The target is a [2Fe-2S]-binding domain-containing protein from Treponema.

Target sequence: MRIPLKINHKSVTVDCEPDSTLASVLRGLKLFSVKDGCTDGFCGSSTVLLDDKPVPSCLIPVSAVKDRSIVTLEYFMQSDSYADIAQAFEKNGIKLCGFCDAGRIFAAKEIIELNQRPDKKMITELLRTFSCPCTEDESLVKGIIAAADIRRKRLGNRYGLR

Starting nanobody, numbered sequentially along the chain: QVQLQESGGGLVQAGGSLRLSCAASRSIDDITVLNWYRQPPGMQRELVATIVNGEIPLYADSVKGRFTISRDRARNTVYLQMNSLKPEDTGVYYCNAIIWDRSRRRYVSYWGQGTQVTVSS

Modelled complex:
Amino acid sequence: MRIPLKINHKSVTVDCEPDSTLASVLRGLKLFSVKDGCTDGFCGSSTVLLDDKPVPSCLIPVSAVKDRSIVTLEYFMQSDSYADIAQAFEKNGIKLCGFCDAGRIFAAKEIIELNQRPDKKMITELLRTFSCPCTEDESLVKGIIAAADIRRKRLGNRYGLR
Amino acid sequence: QVQLQESGGGLVQAGGSLRLSCAASRSIDDITVLNWYRQPPGMQRELVATIVNGEIPLYADSVKGRFTISRDRARNTVYLQMNSLKPEDTGVYYCNAIIWDRSRRRYVSYWGQGTQVTVSS
């Protein structure tokens, strides 16, 4: 079957089997930031943005996302938001293991864009929705708080706010 | 173990409405992806609607604008509201839930037994 969608802001049509997952299609397009960890319980490793919302692409039928916008880490890594998160994670000793990176980064993105000053309780509750070992690390909470601070300062400087 | 029970099917005339229910034996907040599928007579099962993270509804082209997926947390139930029904909507409707299983440390897919929808002209 042929499914039109937008991947990293480029219109593509994918030819796939009816039972293909979004993750398998994205990996077939050489978007290797998407890891296929669902059978091993690492569905956070398959996280992408679906219309700007983090979703586990290994659990989503590709036919369900016809005409939708998908962003992978390859594209997101070029953004200011990624730079804020990466800096915060580095300063707080959060190791990007090469397998769970998308899950951690996109969870952080979601939280800091919705909450200028997220606290530990809020972050812990939001991370639970990802249901993945990648997001169970207590140090991730500190990294997300720091990422929110870095983002807030960057946006304040750009608009003259402090 | 999670049990899913569909209900709300039946016979309805074209242009009518039905609301399907998928009642879960545990909190629907644990469901990462819930799908509604249908199997028309003599045809393969096809995706109808999906809700991702309880927030993002996605629909097949054939049902967009007519069907709405929603949740009731208090009743642990996911609904499929089906309006402007057509004879081609006839089939067995299944809910499918994908839930994190902490003891197995993996996602597990659960299926209901199905509910018959028949749309007469």

All structures and binding effects described here are computed, not measured.

## Trial 1: Leu58Val and Ile98Val

Binder Leu58, in CDR2, rests against target Leu50, Ala64 and Arg68, while Ile98, in CDR3, touches target Leu59. Replacing both with valine is predicted to destabilize the complex. The variant has no reliable pose. Shorter side chains may leave hydrophobic gaps, but neither replacement can be singled out.

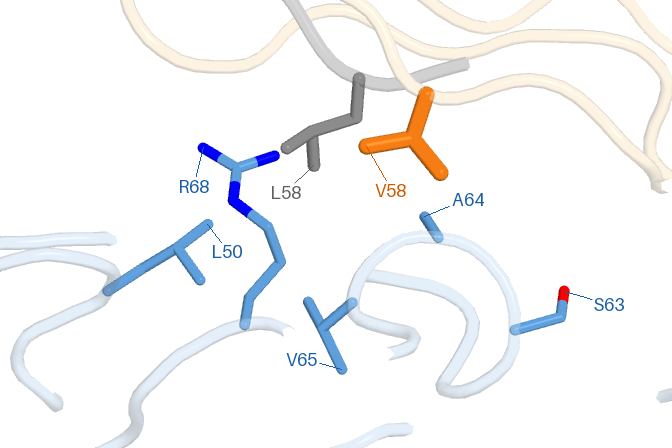
Leu58Val near target Leu50, Ala64 and Arg68, with the old side chain gray, the new one orange and target residues blue. Each close-up shows one of several predicted models, with close polar atoms joined by dashes; the discussion ignores those that don't recur across predictions.

## Trial 2: Leu58Lys

Lysine takes the place of binder Leu58 beside target Leu50, Ala64 and Arg68. The variant is expected to be a weaker binder. Its placement is uncertain, but a positive charge plausibly suits neither the nonpolar patch nor the nearby arginine.

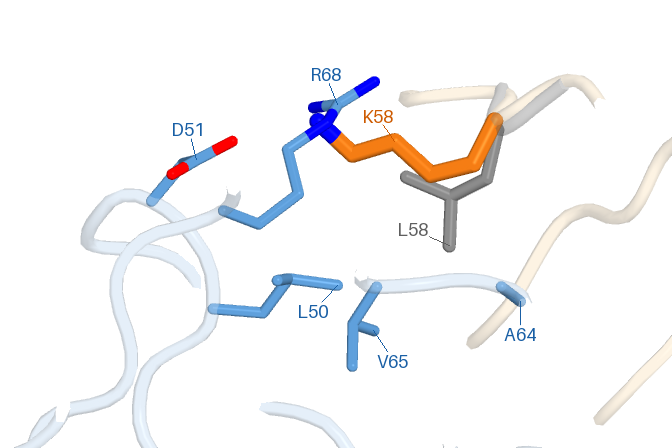
Leu58Lys, overlaid on the earlier design's pose, near target Leu50, Asp51, Ala64 and Arg68.

## Trial 3: Ile56Phe

Binder Ile56, in CDR2, lies against target Lys53. Phenylalanine here is expected to reduce affinity. No dependable pose emerges, so contacts cannot explain the loss.

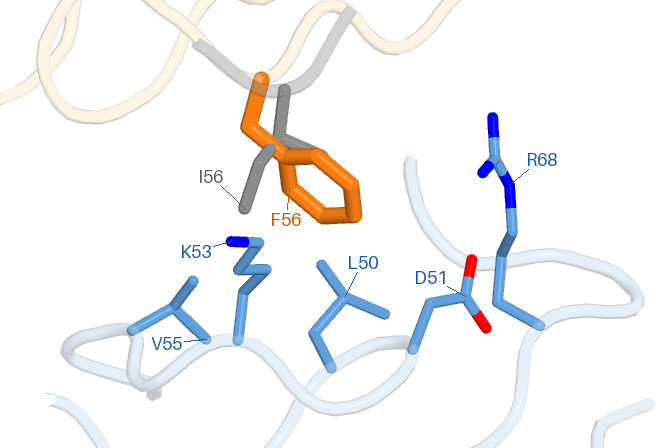
Ile56Phe near target Leu50, Lys53 and Val55.

## Trial 4: Pro57Gly

Binder Pro57, in CDR2, hydrogen-bonds through its backbone to target Arg68. Glycine is predicted to stabilize the complex greatly, and this variant becomes the working design.

Gly57 only grazes Arg68. In CDR3, however, Trp100 reaches target Cys43, and Tyr107 trades a hydrogen bond to the backbone of target Ser131 for a backbone-to-backbone bond with target Cys38. Removing proline's rigid ring may let the nanobody settle differently.

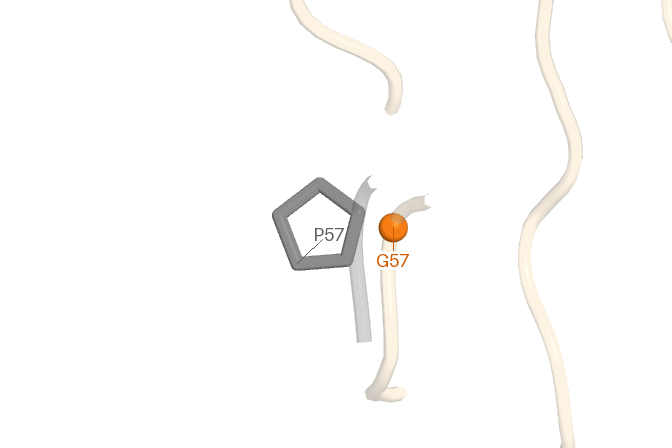
Pro57Gly, with no target residue close enough to be drawn.

## Trial 5: Ile56Trp

Tryptophan replaces binder Ile56, the neighbor of target Lys53. A much weaker binder is expected. The indole touches both Lys53 and target Leu50, but CDR3 loses its backbone hydrogen bonds to target Cys38 and Gly41, along with Trp100's contact with target Cys43. So large a ring may shift the whole nanobody.

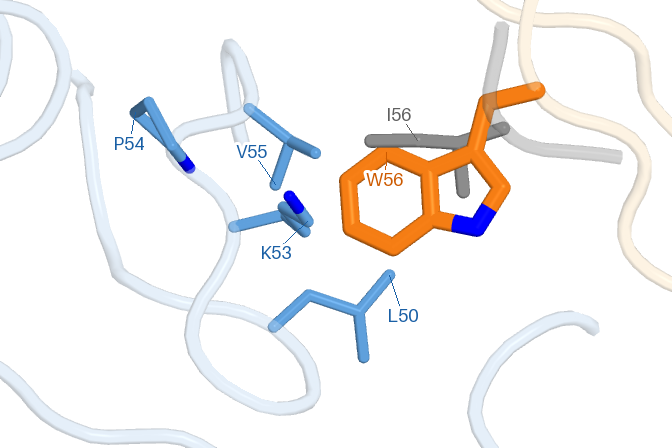
Ile56Trp near target Leu50, Lys53 and Val55.

## Trial 6: Asp30Gln and Leu58Val

Binder Asp30, in CDR1, has no lasting target contact, whereas Leu58 meets target Leu50, Ala64 and Arg68. Together, the replacements are predicted to destabilize the complex severely, and the pose is unresolved. Leu58Val has now appeared in two losing pairs, which casts suspicion on it without isolating it.

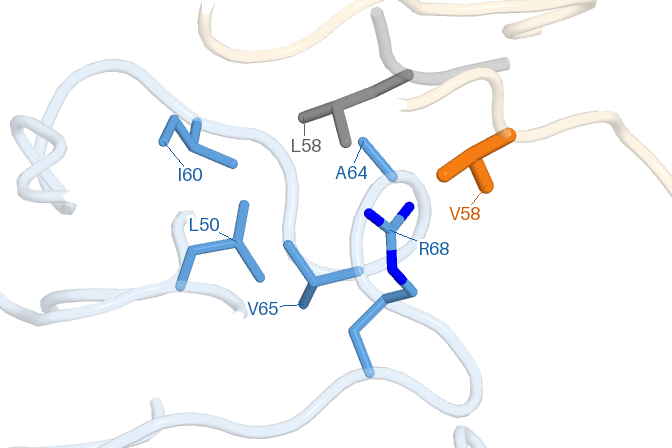
Leu58Val near target Leu50, Ala64 and Arg68.

## Trial 7: Val52Ile and Asn53Arg

In CDR2, Val52 sits against target Val55 and Ile60, and Asn53 hydrogen-bonds to the backbone of target Pro54. The two replacements are expected to reduce affinity.

Ile52 keeps valine's partners. Arg53 retains the Pro54 bond and adds a salt bridge to target Glu110, a hydrogen bond to target Thr129 and contact with target Phe130. However, binder Tyr107 loses its hold on target Cys38, Thr32 leaves target Leu59, and binder Glu55 approaches the like-charged Glu110. These costs may outweigh the gains.

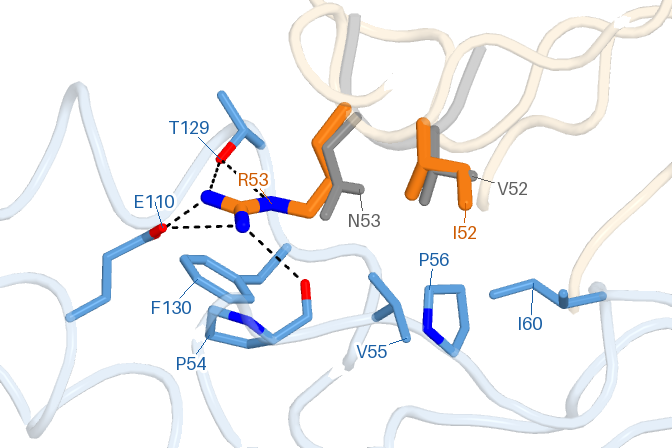
Asn53Arg and Val52Ile near target Pro54, Val55, Ile60, Glu110, Thr129 and Phe130.

## Trial 8: Asn53Arg and Ile98Asp

Binder Asn53 bonds to the backbone of target Pro54, and Ile98 touches target Leu59. With both replaced, a stronger binder is expected, and it becomes the working design.

Arg53 again engages target Pro54, Glu110, Thr129 and Phe130, while Asp98 hardly reaches Leu59. Binder Trp100 shifts from target Cys43 and Pro133 to Thr39. Arginine's long, charged side chain seems well matched to its site, but it made the same contacts in a losing variant, so the credit stays with the pair.

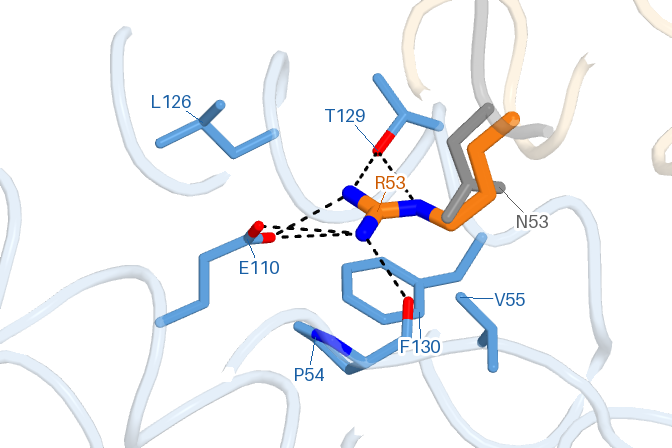
Asn53Arg near target Pro54, Glu110, Thr129 and Phe130.

## Trial 9: Arg53Val and Tyr107Val

Binder Arg53 reaches target Pro54, Glu110, Thr129 and Phe130, and Tyr107 leans on target Cys38 and Leu59. Valine at both positions is expected to reduce affinity sharply.

Val53 touches only Thr129, and Val107 contacts target Cys43 and Leu59. Losing arginine's salt bridge and hydrogen bonds is a likely cause, although the two replacements are not separated.

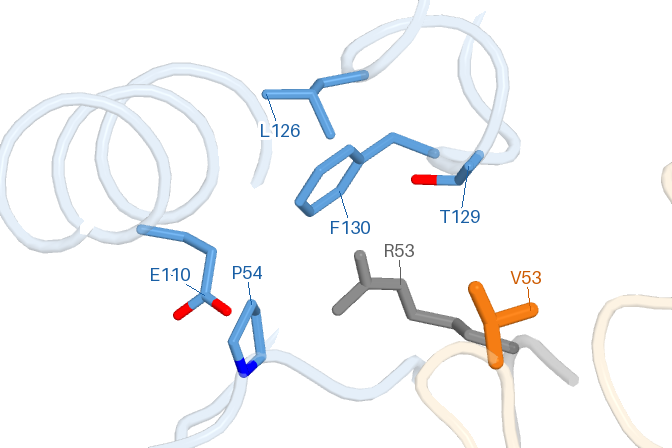
Arg53Val near target Pro54, Glu110, Thr129 and Phe130.

## Trial 10: Leu58Ile

Binder Leu58, against target Leu50, Ala64 and Arg68, becomes its isomer isoleucine. This is predicted to destabilize the complex. Ile58 keeps the same partners, but binder Val52 loses target Ile60. Branching nearer the backbone may fit this patch less well, which would also be consistent with the valine variants.

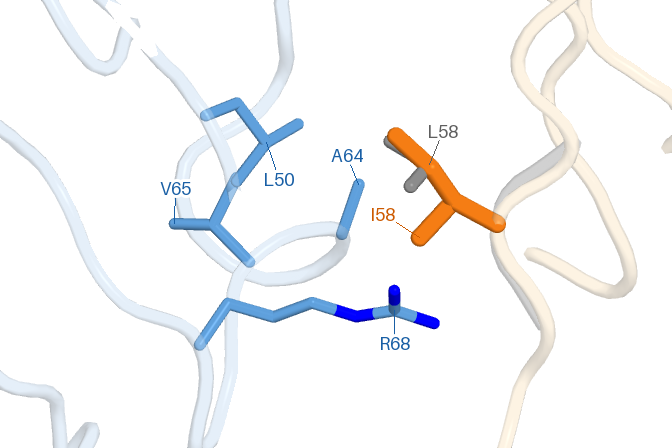
Leu58Ile near target Leu50, Ala64 and Arg68.

## Trial 11: Ile56Phe

Phenylalanine again replaces binder Ile56 beside target Lys53, now with Arg53, Gly57 and Asp98 in the nanobody. Affinity is expected to stay about the same, so Ile56 remains.

The ring touches target Leu50, Lys53 and Val55 without evident benefit. Given the loss in trial 3, tolerance for it seems to depend on the rest of the binder.

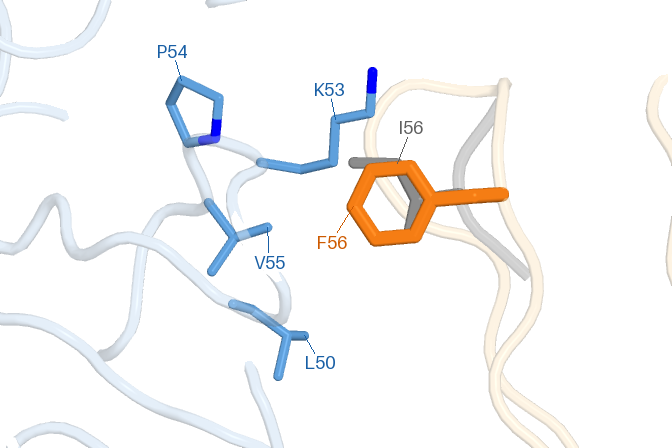
Ile56Phe near target Leu50, Lys53 and Val55.

## Trial 12: Tyr107Thr

Binder Tyr107 lies against target Cys38 and Leu59. Threonine is predicted to leave the complex about as stable, and it is not adopted. Thr107 hydrogen-bonds to the backbone of Cys38, and binder Val33 gains contact with target Pro56. These may offset the loss of the ring.

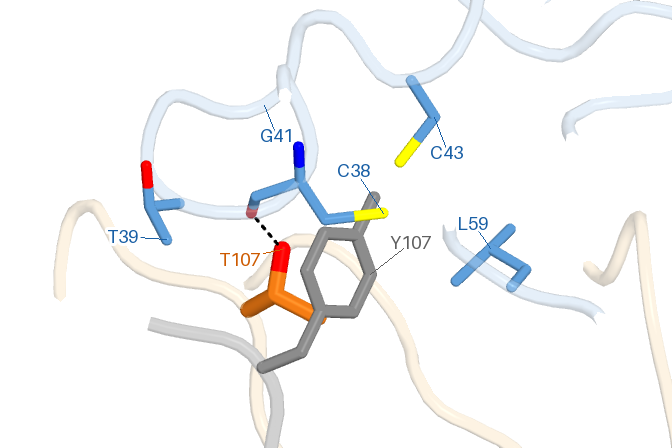
Tyr107Thr near target Cys38, Cys43 and Leu59.

## Trial 13: Asp29Leu

Binder Asp29, in CDR1, makes a backbone hydrogen bond to target Ser131. Leucine is expected to give a comparable binder, and the working design stands. The bond survives, probably because it does not involve the binder's side chain.

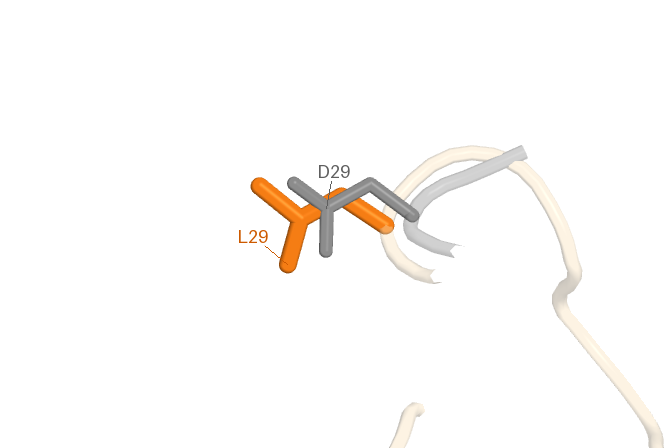
Asp29Leu, with no target residue near enough to be drawn.

## Trial 14: Tyr107Arg

Arginine replaces binder Tyr107 next to target Cys38 and Leu59. Little change in affinity is expected, and tyrosine stays. Arg107 keeps both contacts and hydrogen-bonds to the backbone of target Cys58. Its long aliphatic stem may stand in for the ring.

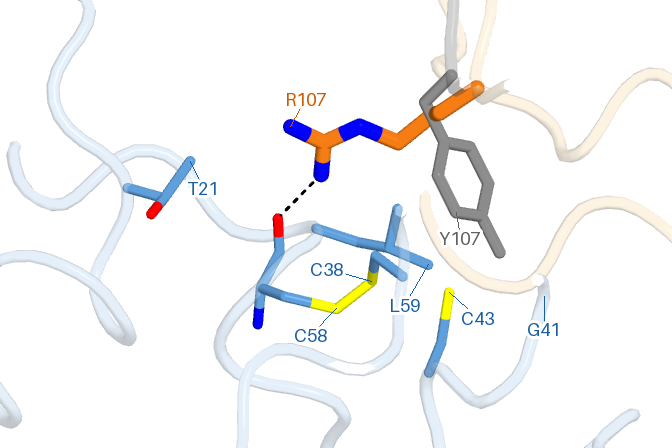
Tyr107Arg near target Cys38, Cys58 and Leu59.

## Trial 15: Val52Ser and Arg53Tyr

Binder Val52 contacts target Val55 and Ile60, and Arg53 spans target Pro54, Glu110, Thr129 and Phe130. The double replacement is predicted to destabilize the complex greatly. The variant cannot be placed with confidence. Serine offers little to a hydrophobic patch and tyrosine cannot form the salt bridge, so either or both may be responsible.

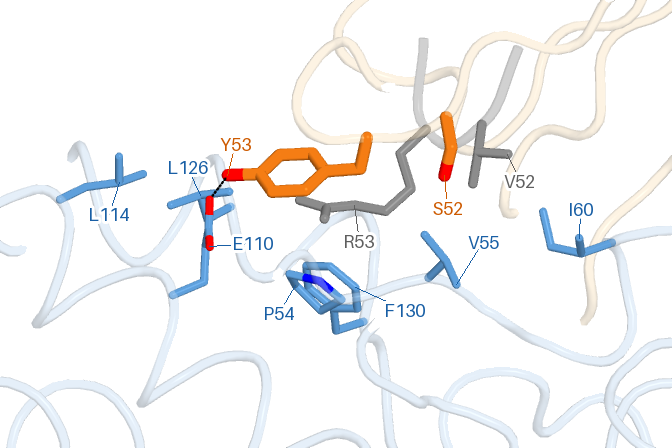
Arg53Tyr and Val52Ser near target Val55, Ile60, Glu110 and Phe130.

## Trial 16: Trp100Arg

Binder Trp100 covers target Thr39, Asp40 and Gly41. Arginine is expected to enhance affinity, and the working design takes it on.

Arg100 touches Gly41 and hydrogen-bonds to its backbone. Binder Arg105 and Tyr107 gain backbone-to-backbone bonds with target Gly41 and Cys38, respectively. A slimmer, flexible hydrogen-bond donor may let CDR3 lie closer to this stretch of exposed backbone.

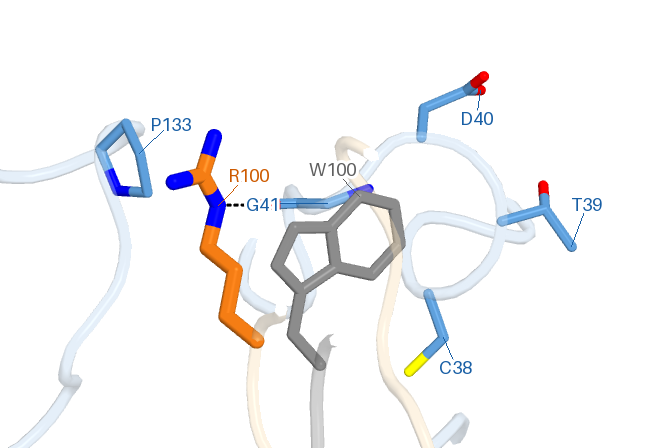
Trp100Arg near target Cys38, Thr39, Asp40 and Gly41.

## The final design

The best design carries Asn53Arg, Pro57Gly, Ile98Asp and Trp100Arg. Its interface is modelled with confidence, and it is expected to be a far stronger binder than the starting nanobody.

Final sequence: QVQLQESGGGLVQAGGSLRLSCAASRSIDDITVLNWYRQPPGMQRELVATIVRGEIGLYADSVKGRFTISRDRARNTVYLQMNSLKPEDTGVYYCNADIRDRSRRRYVSYWGQGTQVTVSS

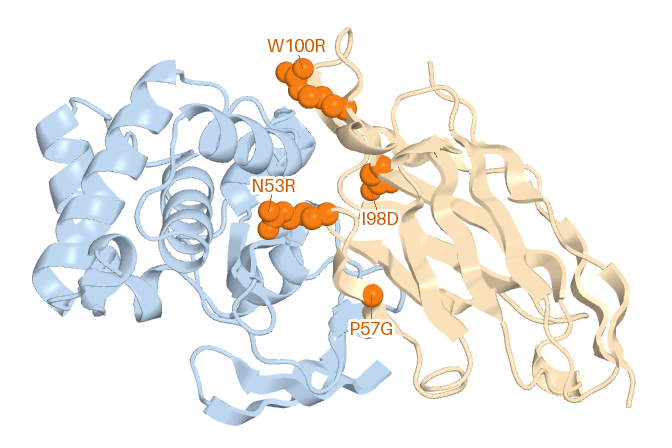
The whole final complex, with the target pale blue, the binder pale orange and side chains that differ from the start as orange spheres.

## What the target wants

In CDR2, the predictions favor leucine at binder position 58, against target Leu50 and Ala64, and valine at 52, against target Val55 and Ile60. They favor arginine at 53, reaching target Glu110, Thr129 and Phe130, although the evidence for 52 and 53 comes only from paired replacements. Glycine is strongly preferred to proline at 57.

In CDR3, they favor hydrogen bonds to the backbone of target Cys38 and Gly41, with arginine rather than tryptophan at binder position 100. Position 107 accepts tyrosine, threonine or arginine, and position 98 need not be hydrophobic. In CDR1, position 29 accepts aspartate or leucine. Framework Leu47 against target Pro61 and Ala64, and Asp61 in a salt bridge with target Lys66, also contribute contacts but are untested.

The predictions argue against lysine or β-branched residues at binder position 58, aromatic bulk at 56, especially tryptophan, and local gains that cost CDR3 its backbone bonds to the target.